Designing a nanobody against 4a-hydroxytetrahydrobiopterin dehydratase

The target is 4a-hydroxytetrahydrobiopterin dehydratase from Chlorarachniophyceae. The site spans a helix, neighbouring strands and loops, mixing hydrophobic side chains with charged ones.

Target sequence: MDSLKEKKCAACEGLVDALPMEEIQKFVPRVPEWELYEEEKVPKIRRRYRVKNFVEGVKFFNDICEIAESENHHPDLHLEGYQHVTVCIYTHSVRGLTENDFILAAKIDGLQPKLSKYHKSKQAQQTTK

Starting nanobody: QVQLQESGGGLVQAGGSLRLSCAASGTIRSVFLEGWYRQAPGKERELVAGILINGYLYYADSVKGRFTISRDNAKNTVYLQMNSLKPEDTAVYYCAVNKVFSLRASDPYGYWGQGTQVTVSS

Backbone model:
């Protein structure tokens, strides 16, 4: 079984093209907590967290920093409203996604930040008629 | 805005078939995924089948070869043909129009139907 988190990011020194959507769609299920989106026609992936508090968000960023430096591949990190974290990943040099983006996402998924008890609380029920 | 109306759920014997319909009203712009999610009791909502922005079709491994998603552009309706149904397909099925491709449900980015119950008896 091919595990993304056990791979090493490769250098993208202008010799790697962005993945076509056909290949991207095969990677997304391998990082199921991440969502594929488009921003100014650039495909990207992101994962949202509701961390316990601001301190835990900053600690989480430090853990991510260690991974990103080790892989020489860096995400965008957003901490807003003191507990709302968004981690966004894409490969800037190709204006899109490469395997490295999914490798980084899988490694970040190995981290266990302290989350709010409301992290997965979504108002999605239409239980009454 | 967009409103989604689901139909076609119900009770069916294992091995049987159902066809779910999702009629959309209003203008749909910047759609990344049109599709069907399902949620079984005690489980998280999962993407079952979807039509991505580039026309590619996604199916969860558990339904490949049994379910078919399609779209009728003239009727602005998405269909899920479910064949060879199994008891483990029992769930509430939700039609969704999302601005992202996510295997998890994503309320902030899309429109959802009310859900329709599919029950497969053994």
């Amino acid at each position: 079984m091919d595990s993304l988190k056990e791979k090493k990011c490769a250098a993208c020194e202008g010799l790697v093209d962005a993945l076509p959507m056909e290949e991207i769609q095969k990677f997304v299920p391998r990082v199921p907590e991440w969502e594929l989106y488009e921003e100014e026609k650039v495909p990207k992936i992101r994962r949202r967290y509701r961390v316990k508090n601001f301190v835990e968000g900053v600690k989480f960023f430090n853990d991510i920093c260690e991974i990103a430096e080790s892989e020489n591949h860096h995400p965008d990190l957003h901490l807003e409203g003191y507990q709302h974290v968004t981690v966004c990943i894409y490969t800037h040099s190709v204006r899109g996604l490469t395997e490295n983006d999914f490798i980084l996402a899988a490694k970040i998924d190995g981290l266990q930040p302290k989350l709010s008890k409301y992290h997965k609380s979504k108002q999605a029920q239409q239980t009454t008629k | 805005q967009v409103q989604l109306q689901e139909s076609g759920g119900g009770l069916v014997q294992a091995g049987g078939s159902l066809r779910l319909s999702c009629a959309a009203s209003g203008t749909i712009r910047s759609v990344f995924l049109e599709g069907w999610y399902r949620q079984a009791p005690g489980k998280e909502r999962e993407l079952v089948a979807g039509i991505l922005i580039n026309g590619y079709l996604y199916y969860a491994d558990s339904v490949k070869g049994r379910f078919t998603i399609s779209r009728d552009n003239a009727k602005n309706t998405v269909y899920l043909q479910m064949n060879s149904l199994k008891p483990e397909d029992t769930a509430v099925y939700y039609c969704a129009v999302n601005k992202v491709f996510s295997l998890r449900a994503s309320d902030p980015y899309g429109y959802w139907g009310q859900g329709t119950q599919v029950t497969v008896s053994s």

Every structure and binding effect here is computed, and nothing is measured. Residues are numbered sequentially along each chain, without an antibody numbering scheme.

In the starting model, the binder's CDR3 loop lies against the target strand carrying Glu35, Leu36 and Tyr37. CDR1 contributes Phe32, and CDR2 meets the target helix around Met21 and Gln25. Each variant is built from and compared with the template, meaning the best design so far.

How does mutating valine 31 to proline and phenylalanine 101 to leucine alter the interaction?

Prediction: It is greatly diminished. In the template, binder Val31 has no stable contact, while Phe101 rests against target Gln25, Val28 and Leu36 and shares a backbone hydrogen bond with Leu36. The variant cannot be placed reliably, and neither mutation can be blamed alone.

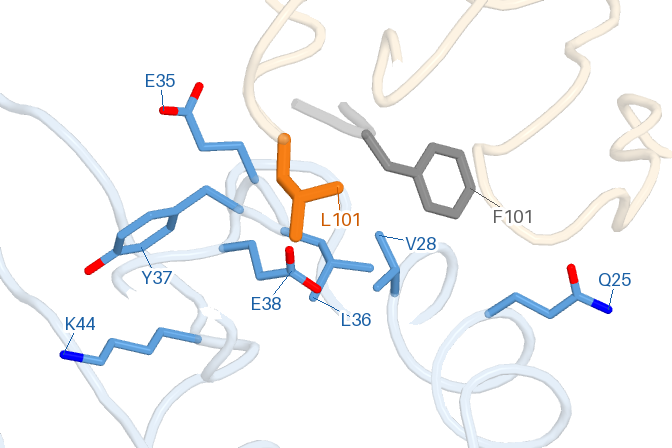
Phenylalanine 101 to leucine, overlaid on the template pose near target Gln25, Val28 and Leu36, with the old side chain gray, the new one orange and target residues blue. These views use one predicted model apiece and draw its polar contacts as dashes; the text counts only contacts that most of the models share.

Is the variant with tyrosine 58 to leucine and phenylalanine 101 to tyrosine worse at binding than the template?

Prediction: Yes, far worse, with no dependable pose. Binder Tyr58 only grazes target Pro29 in the template. The added hydroxyl at 101 may sit poorly beside the target's hydrophobic Val28 and Leu36, though losing the ring at 58 could also matter.

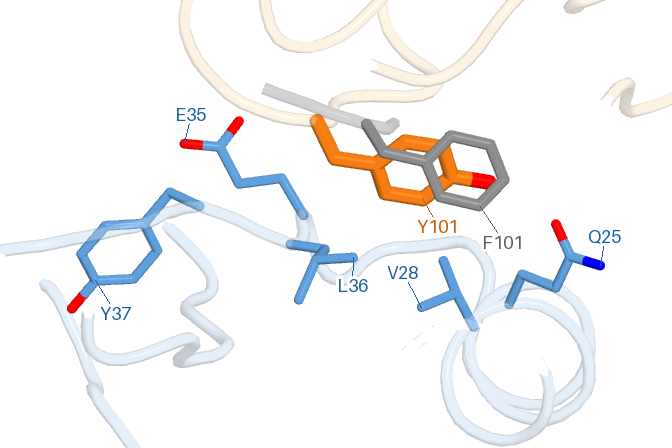
Phenylalanine 101 to tyrosine, overlaid on the template pose near target Gln25, Val28 and Leu36.

If tyrosine 56 to isoleucine and phenylalanine 101 to leucine were the only changes, would binding stay the same?

Prediction: No, it would fall sharply. The mutations remove the binder rings lying against target Glu22 and Gln25 (Tyr56) and Gln25, Val28 and Leu36 (Phe101). No convincing complex emerges to show which loss matters.

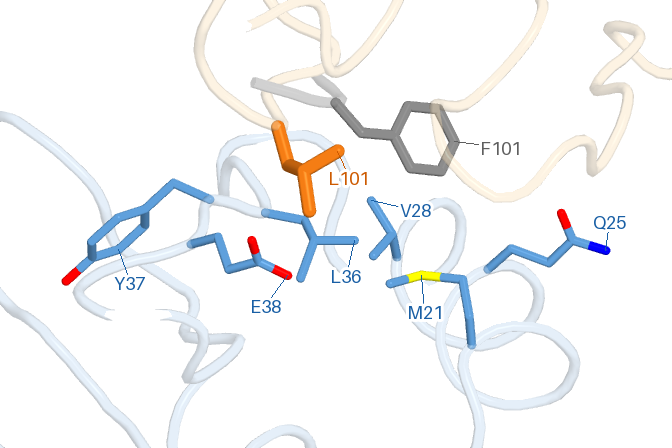
Phenylalanine 101 to leucine, overlaid on the template pose near target Met21, Gln25, Val28 and Leu36.

What do aspartate 107 to asparagine and tyrosine 109 to phenylalanine do to the interaction?

Prediction: They weaken it greatly. Binder position 107 has no lasting contact either way. Tyr109 leans on target Glu35 and Arg48 and hydrogen bonds to the arginine, which Phe109 merely brushes. The missing hydroxyl is a plausible cause, although the charge at 107 disappears too.

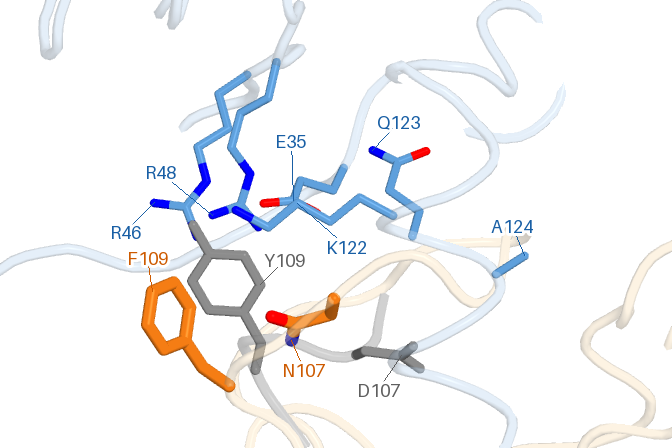
Tyrosine 109 to phenylalanine and aspartate 107 to asparagine, with target Glu35, Arg46 and Arg48.

Does combining leucine 52 to isoleucine, phenylalanine 101 to leucine and proline 108 to aspartate make binding worse?

Prediction: No, it improves, and this variant becomes the template. Binder Leu52 only skims target Gln25, whereas Ile52 settles against Met21, a reasonable hydrophobic pairing. Leu101 keeps the backbone bond and packing with target Leu36 but gives up Gln25 and Val28. Position 108 has no steady partner before or after. Nearby, binder Tyr56 leaves target Gln25 and takes over from Asn54 in touching Met21.

No single mutation earns the credit. Still, leucine can work at 101, so its earlier failures may reflect the mutations accompanying it.

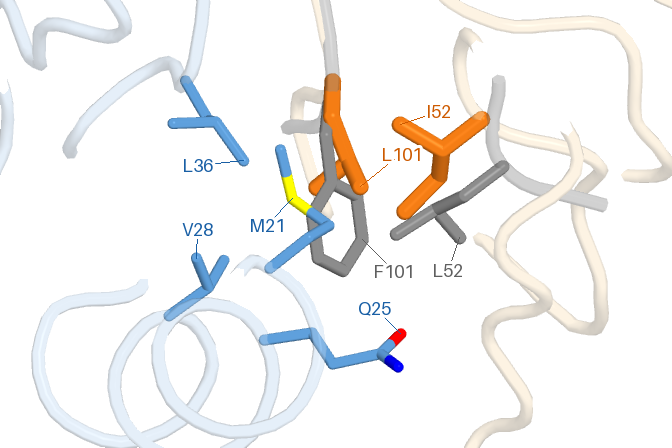
Phenylalanine 101 to leucine and leucine 52 to isoleucine, with target Met21, Gln25, Val28 and Leu36.

Would binding be unchanged with alanine 105 to proline alone?

Prediction: No, it would drop steeply, leaving no reliable pose. Binder Ala105 has no persistent target contact, so contacts do not explain this. Proline restricts the backbone and may distort CDR3.

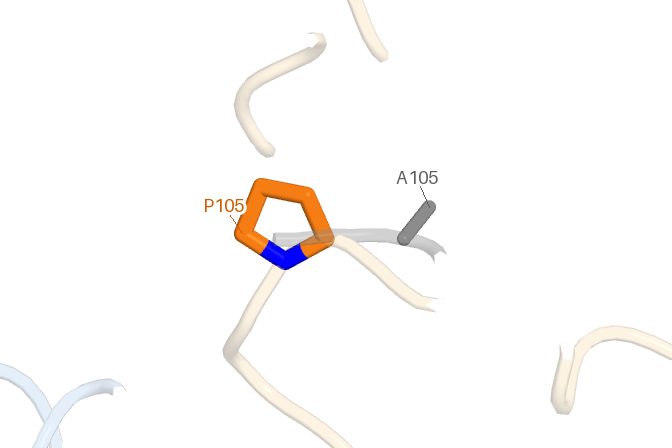
Alanine 105 to proline, overlaid on the template pose, with no target residue close enough to draw.

How do phenylalanine 32 to glycine and arginine 104 to aspartate affect the interaction?

Prediction: It becomes much weaker, and the pose is uncertain. Binder Phe32 covers target Leu36, Tyr37 and Glu38, which glycine has no side chain to do. Arg104 only grazes target Pro32 here, but aspartate could be repelled by the adjacent Glu33. Either change could contribute.

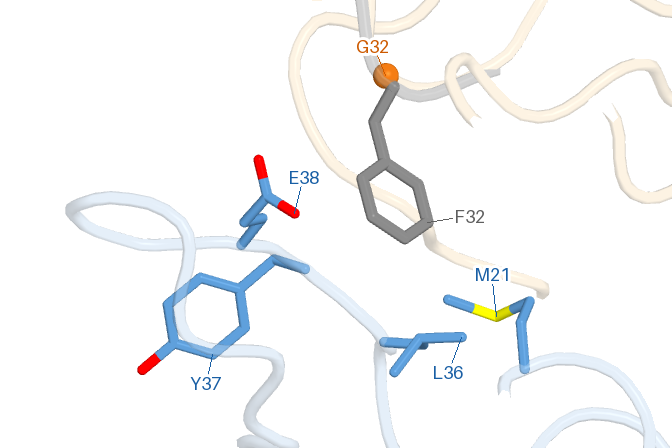
Phenylalanine 32 to glycine, overlaid on the template pose near target Leu36, Tyr37 and Glu38.

Is binding worse with isoleucine 52 to proline, tyrosine 58 to tryptophan and arginine 104 to leucine?

Prediction: Yes, much worse. In the template, binder Ile52 meets target Met21, Tyr58 meets Gln25 and Arg104 lightly touches Pro32. Proline and a bulkier ring may disturb CDR2 against the helix, but the variant has no trustworthy pose and the effects cannot be separated.

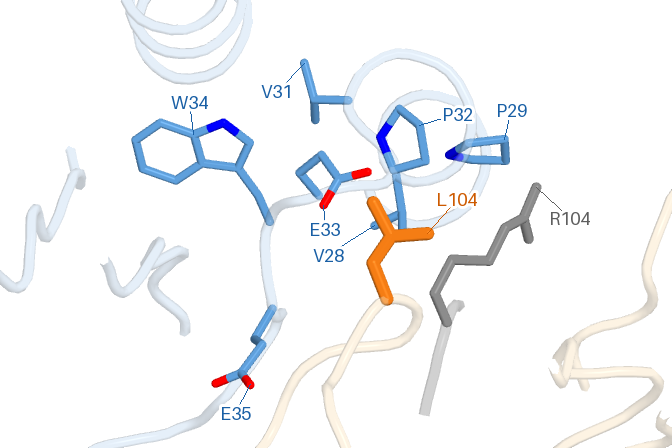
Arginine 104 to leucine, overlaid on the template pose near target Pro29, Pro32 and Glu33.

If leucine 101 to lysine were the only difference, would binding hold steady?

Prediction: No, it would decrease greatly, with no settled placement. Binder Leu101 packs against target Leu36 while their backbones hydrogen bond. Lysine probably pays a high price for bringing a charge into this hydrophobic spot.

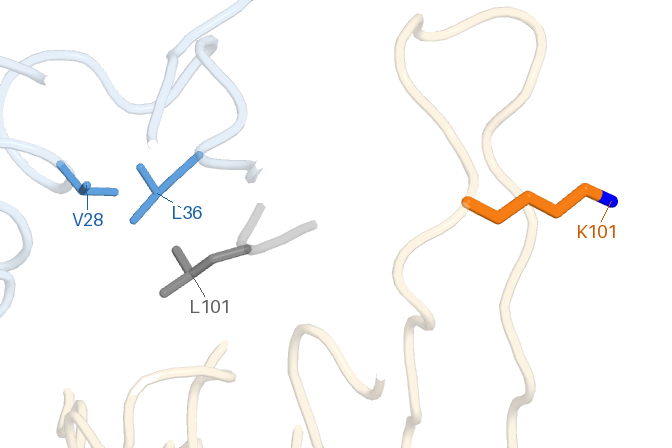
Leucine 101 to lysine, overlaid on the template pose near target Val28 and Leu36.

How does leucine 101 to valine change the interaction?

Prediction: It is strongly diminished, and no reliable complex forms in the model. Valine is hydrophobic too, but shorter and branched next to the backbone. It may fail to reproduce leucine's fit against target Leu36, suggesting that shape matters here.

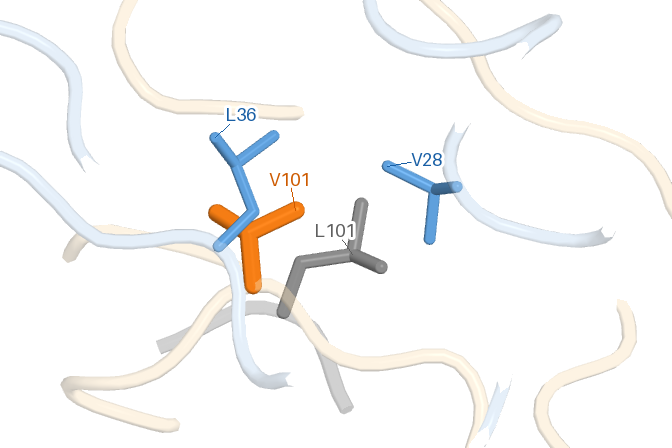
Leucine 101 to valine, overlaid on the template pose near target Val28 and Leu36.

Does the variant with valine 100 to tyrosine and leucine 101 to phenylalanine bind worse than the template?

Prediction: Yes, far worse, and its placement is doubtful. Binder Val100 lies against target Glu35 and Tyr37, right beside the backbone bond from Leu101 to Leu36. Larger rings may crowd this close approach to the strand.

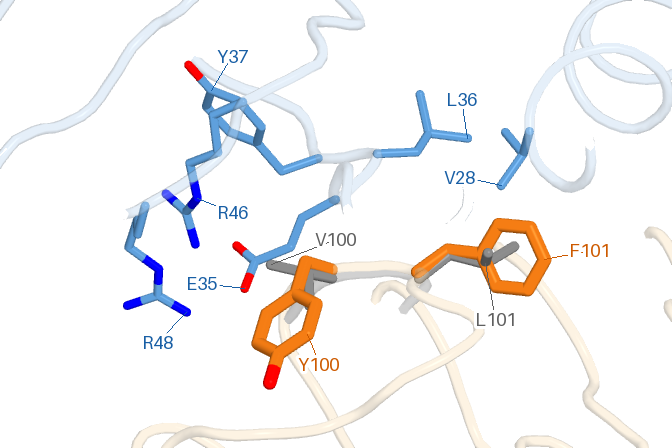
Valine 100 to tyrosine and leucine 101 to phenylalanine, with target Glu35, Leu36 and Tyr37.

Would binding remain the same with only asparagine 98 to serine?

Prediction: No, it would increase, and Ser98 joins the template. Neither residue keeps contact with the target, so the contacts offer no explanation. The smaller side chain might help CDR3 adopt its bound shape.

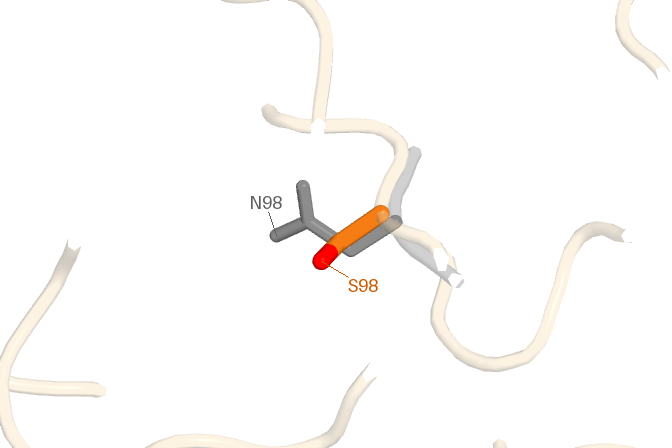
Asparagine 98 to serine, with no target residue close enough to draw.

What does leucine 101 to phenylalanine do to the interaction by itself?

Prediction: It weakens it. Binder Phe101 keeps the backbone bond and packing with target Leu36 and also reaches Gln25 and Val28, while Ser102 gains contact with Glu35. However, binder Leu57 loses its backbone hydrogen bond to target Gln25. The ring may interfere with CDR2's hold on that glutamine, costing more than the extra packing returns.

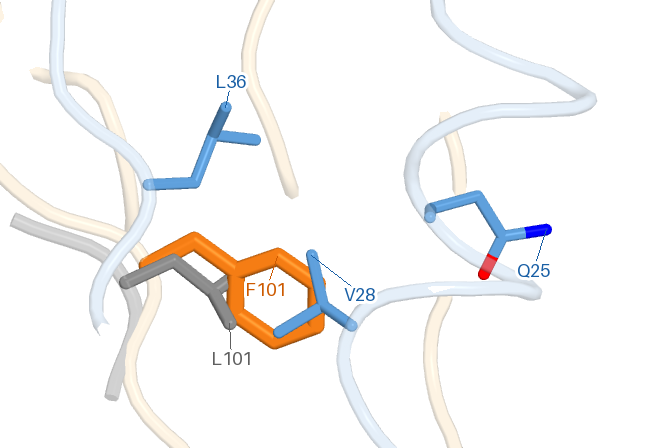
Leucine 101 to phenylalanine, with target Gln25, Val28 and Leu36.

Is the variant with isoleucine 52 to serine, isoleucine 53 to tyrosine and tyrosine 56 to glutamate a poorer binder?

Prediction: Yes, by a wide margin, with no credible pose. In the template, binder Ile52 touches target Met21 and Gln25, Tyr56 rests on Met21, and Ile53 brushes Glu38. The mutations may strip hydrophobic cover from Met21 and bring a negative charge near target Glu22.

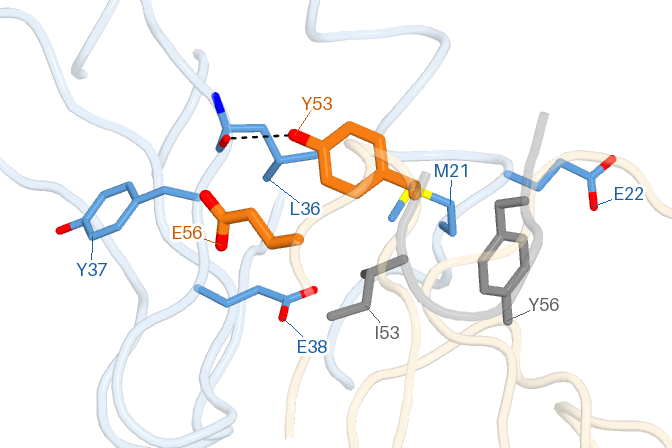
Isoleucine 53 to tyrosine and tyrosine 56 to glutamate, with target Met21, Glu22 and Glu38.

With lysine 99 to tryptophan as the sole mutation, would binding stay level?

Prediction: No, it would fall a long way, and the pose becomes unreliable. Binder Lys99 makes only glancing contact with target Tyr37, which explains little. Tryptophan may be too bulky for the loop, or the positive charge may be useful near this glutamate-rich site.

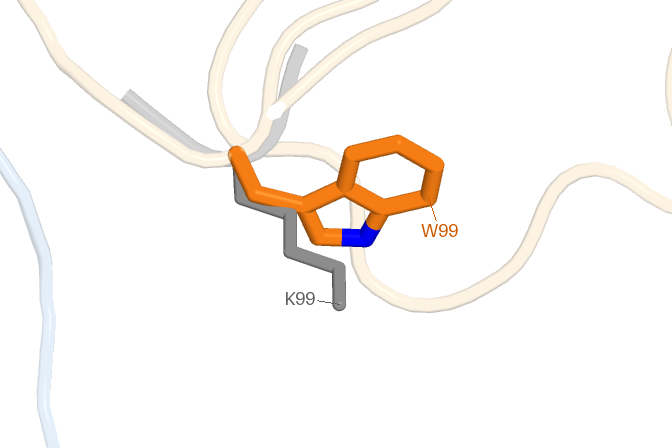
Lysine 99 to tryptophan, overlaid on the template pose, with no target residue close enough to draw.

How do phenylalanine 32 to arginine and tyrosine 109 to glutamate alter the interaction?

Prediction: It is greatly reduced, with no clear placement. Binder Phe32 lies across target Leu36, Tyr37 and Glu38, while Tyr109 contacts Glu35, Arg46 and Arg48, hydrogen bonding to the last. Flexible charged side chains seem unable to replace one or both rings, even with opposite charges nearby.

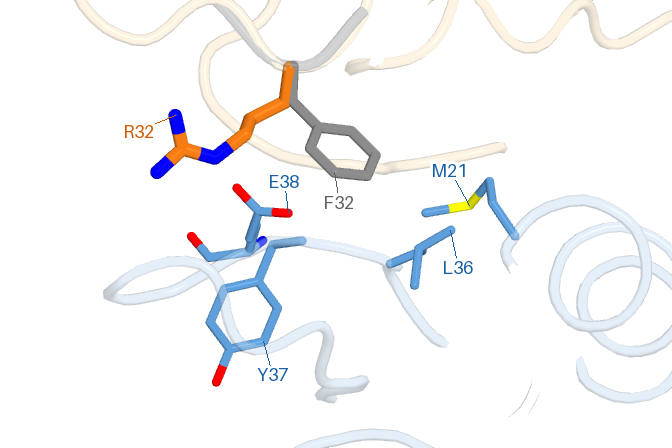
Phenylalanine 32 to arginine, overlaid on the template pose near target Leu36, Tyr37 and Glu38.

Is binding worse with asparagine 54 to aspartate and tyrosine 56 to serine?

Prediction: No, it is better, and both mutations are kept. Binder Asn54 has no steady contact in the template, whereas Asp54 sits against target Met21. Position 56 trades packing on Met21 for a hydrogen bond to Gln25, whose amide suits serine's hydroxyl. This rearrangement may explain the gain, which comes even as binder Tyr109 loses its packing and hydrogen bond with target Arg48.

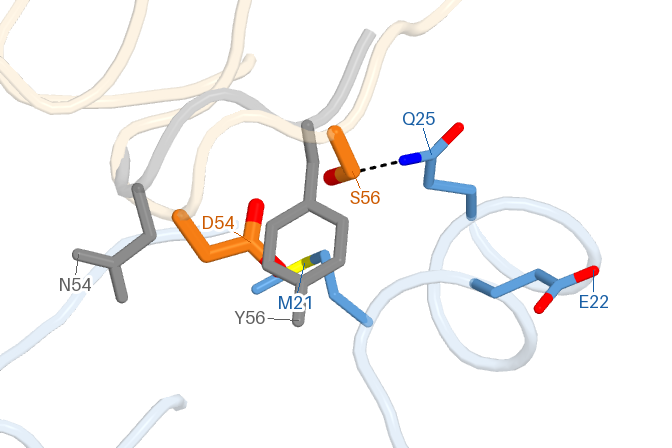
Tyrosine 56 to serine and asparagine 54 to aspartate, with target Met21, Glu22 and Gln25.

That variant is the best overall, predicted to bind far better than the start, with a confidently modelled interface. It carries the new residues Ile52, Asp54, Ser56, Ser98, Leu101 and Asp108.

Final sequence: QVQLQESGGGLVQAGGSLRLSCAASGTIRSVFLEGWYRQAPGKERELVAGIIIDGSLYYADSVKGRFTISRDNAKNTVYLQMNSLKPEDTAVYYCAVSKVLSLRASDDYGYWGQGTQVTVSS

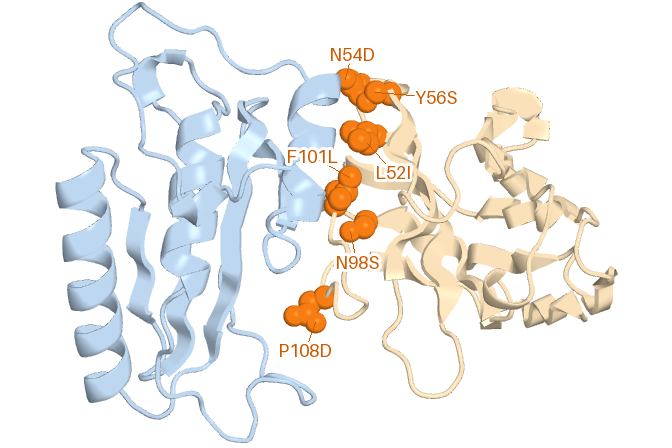
The final complex, with the target pale blue, the binder pale orange and side chains that differ from the start as orange spheres.

So what does this target want from a binder? Along its strand, the predictions favor closely fitted hydrophobic residues: aromatic Phe32 across target Leu36, Tyr37 and Glu38, compact Val100 against Glu35 and Tyr37, and Leu101 packed and backbone-bonded to Leu36. Position 101 has the clearest evidence, since leucine outperforms lysine, valine and phenylalanine in single mutations.

Along the helix, they favor binder Ile52 and Asp54 against target Met21, with Gln25 held by hydrogen bonds from Ser56 and the Leu57 backbone and flanked by Ile52 and Tyr58. Hydrophobic Leu103 covers target Val28, Pro29 and Pro32. In the final model, binder Arg104 and Asp108 form salt bridges with target Glu33 and Arg48 respectively, though neither is tested alone. Ser98 helps without steady contact.

The predictions argue against proline at binder position 105, tryptophan at 99, and a charged, shorter or aromatic replacement for Leu101. More tentatively, because the mutations come in groups, they discourage removing the ring at 32, enlarging 100, putting proline or serine at 52, and replacing Tyr109, even though its contacts fade in the final model.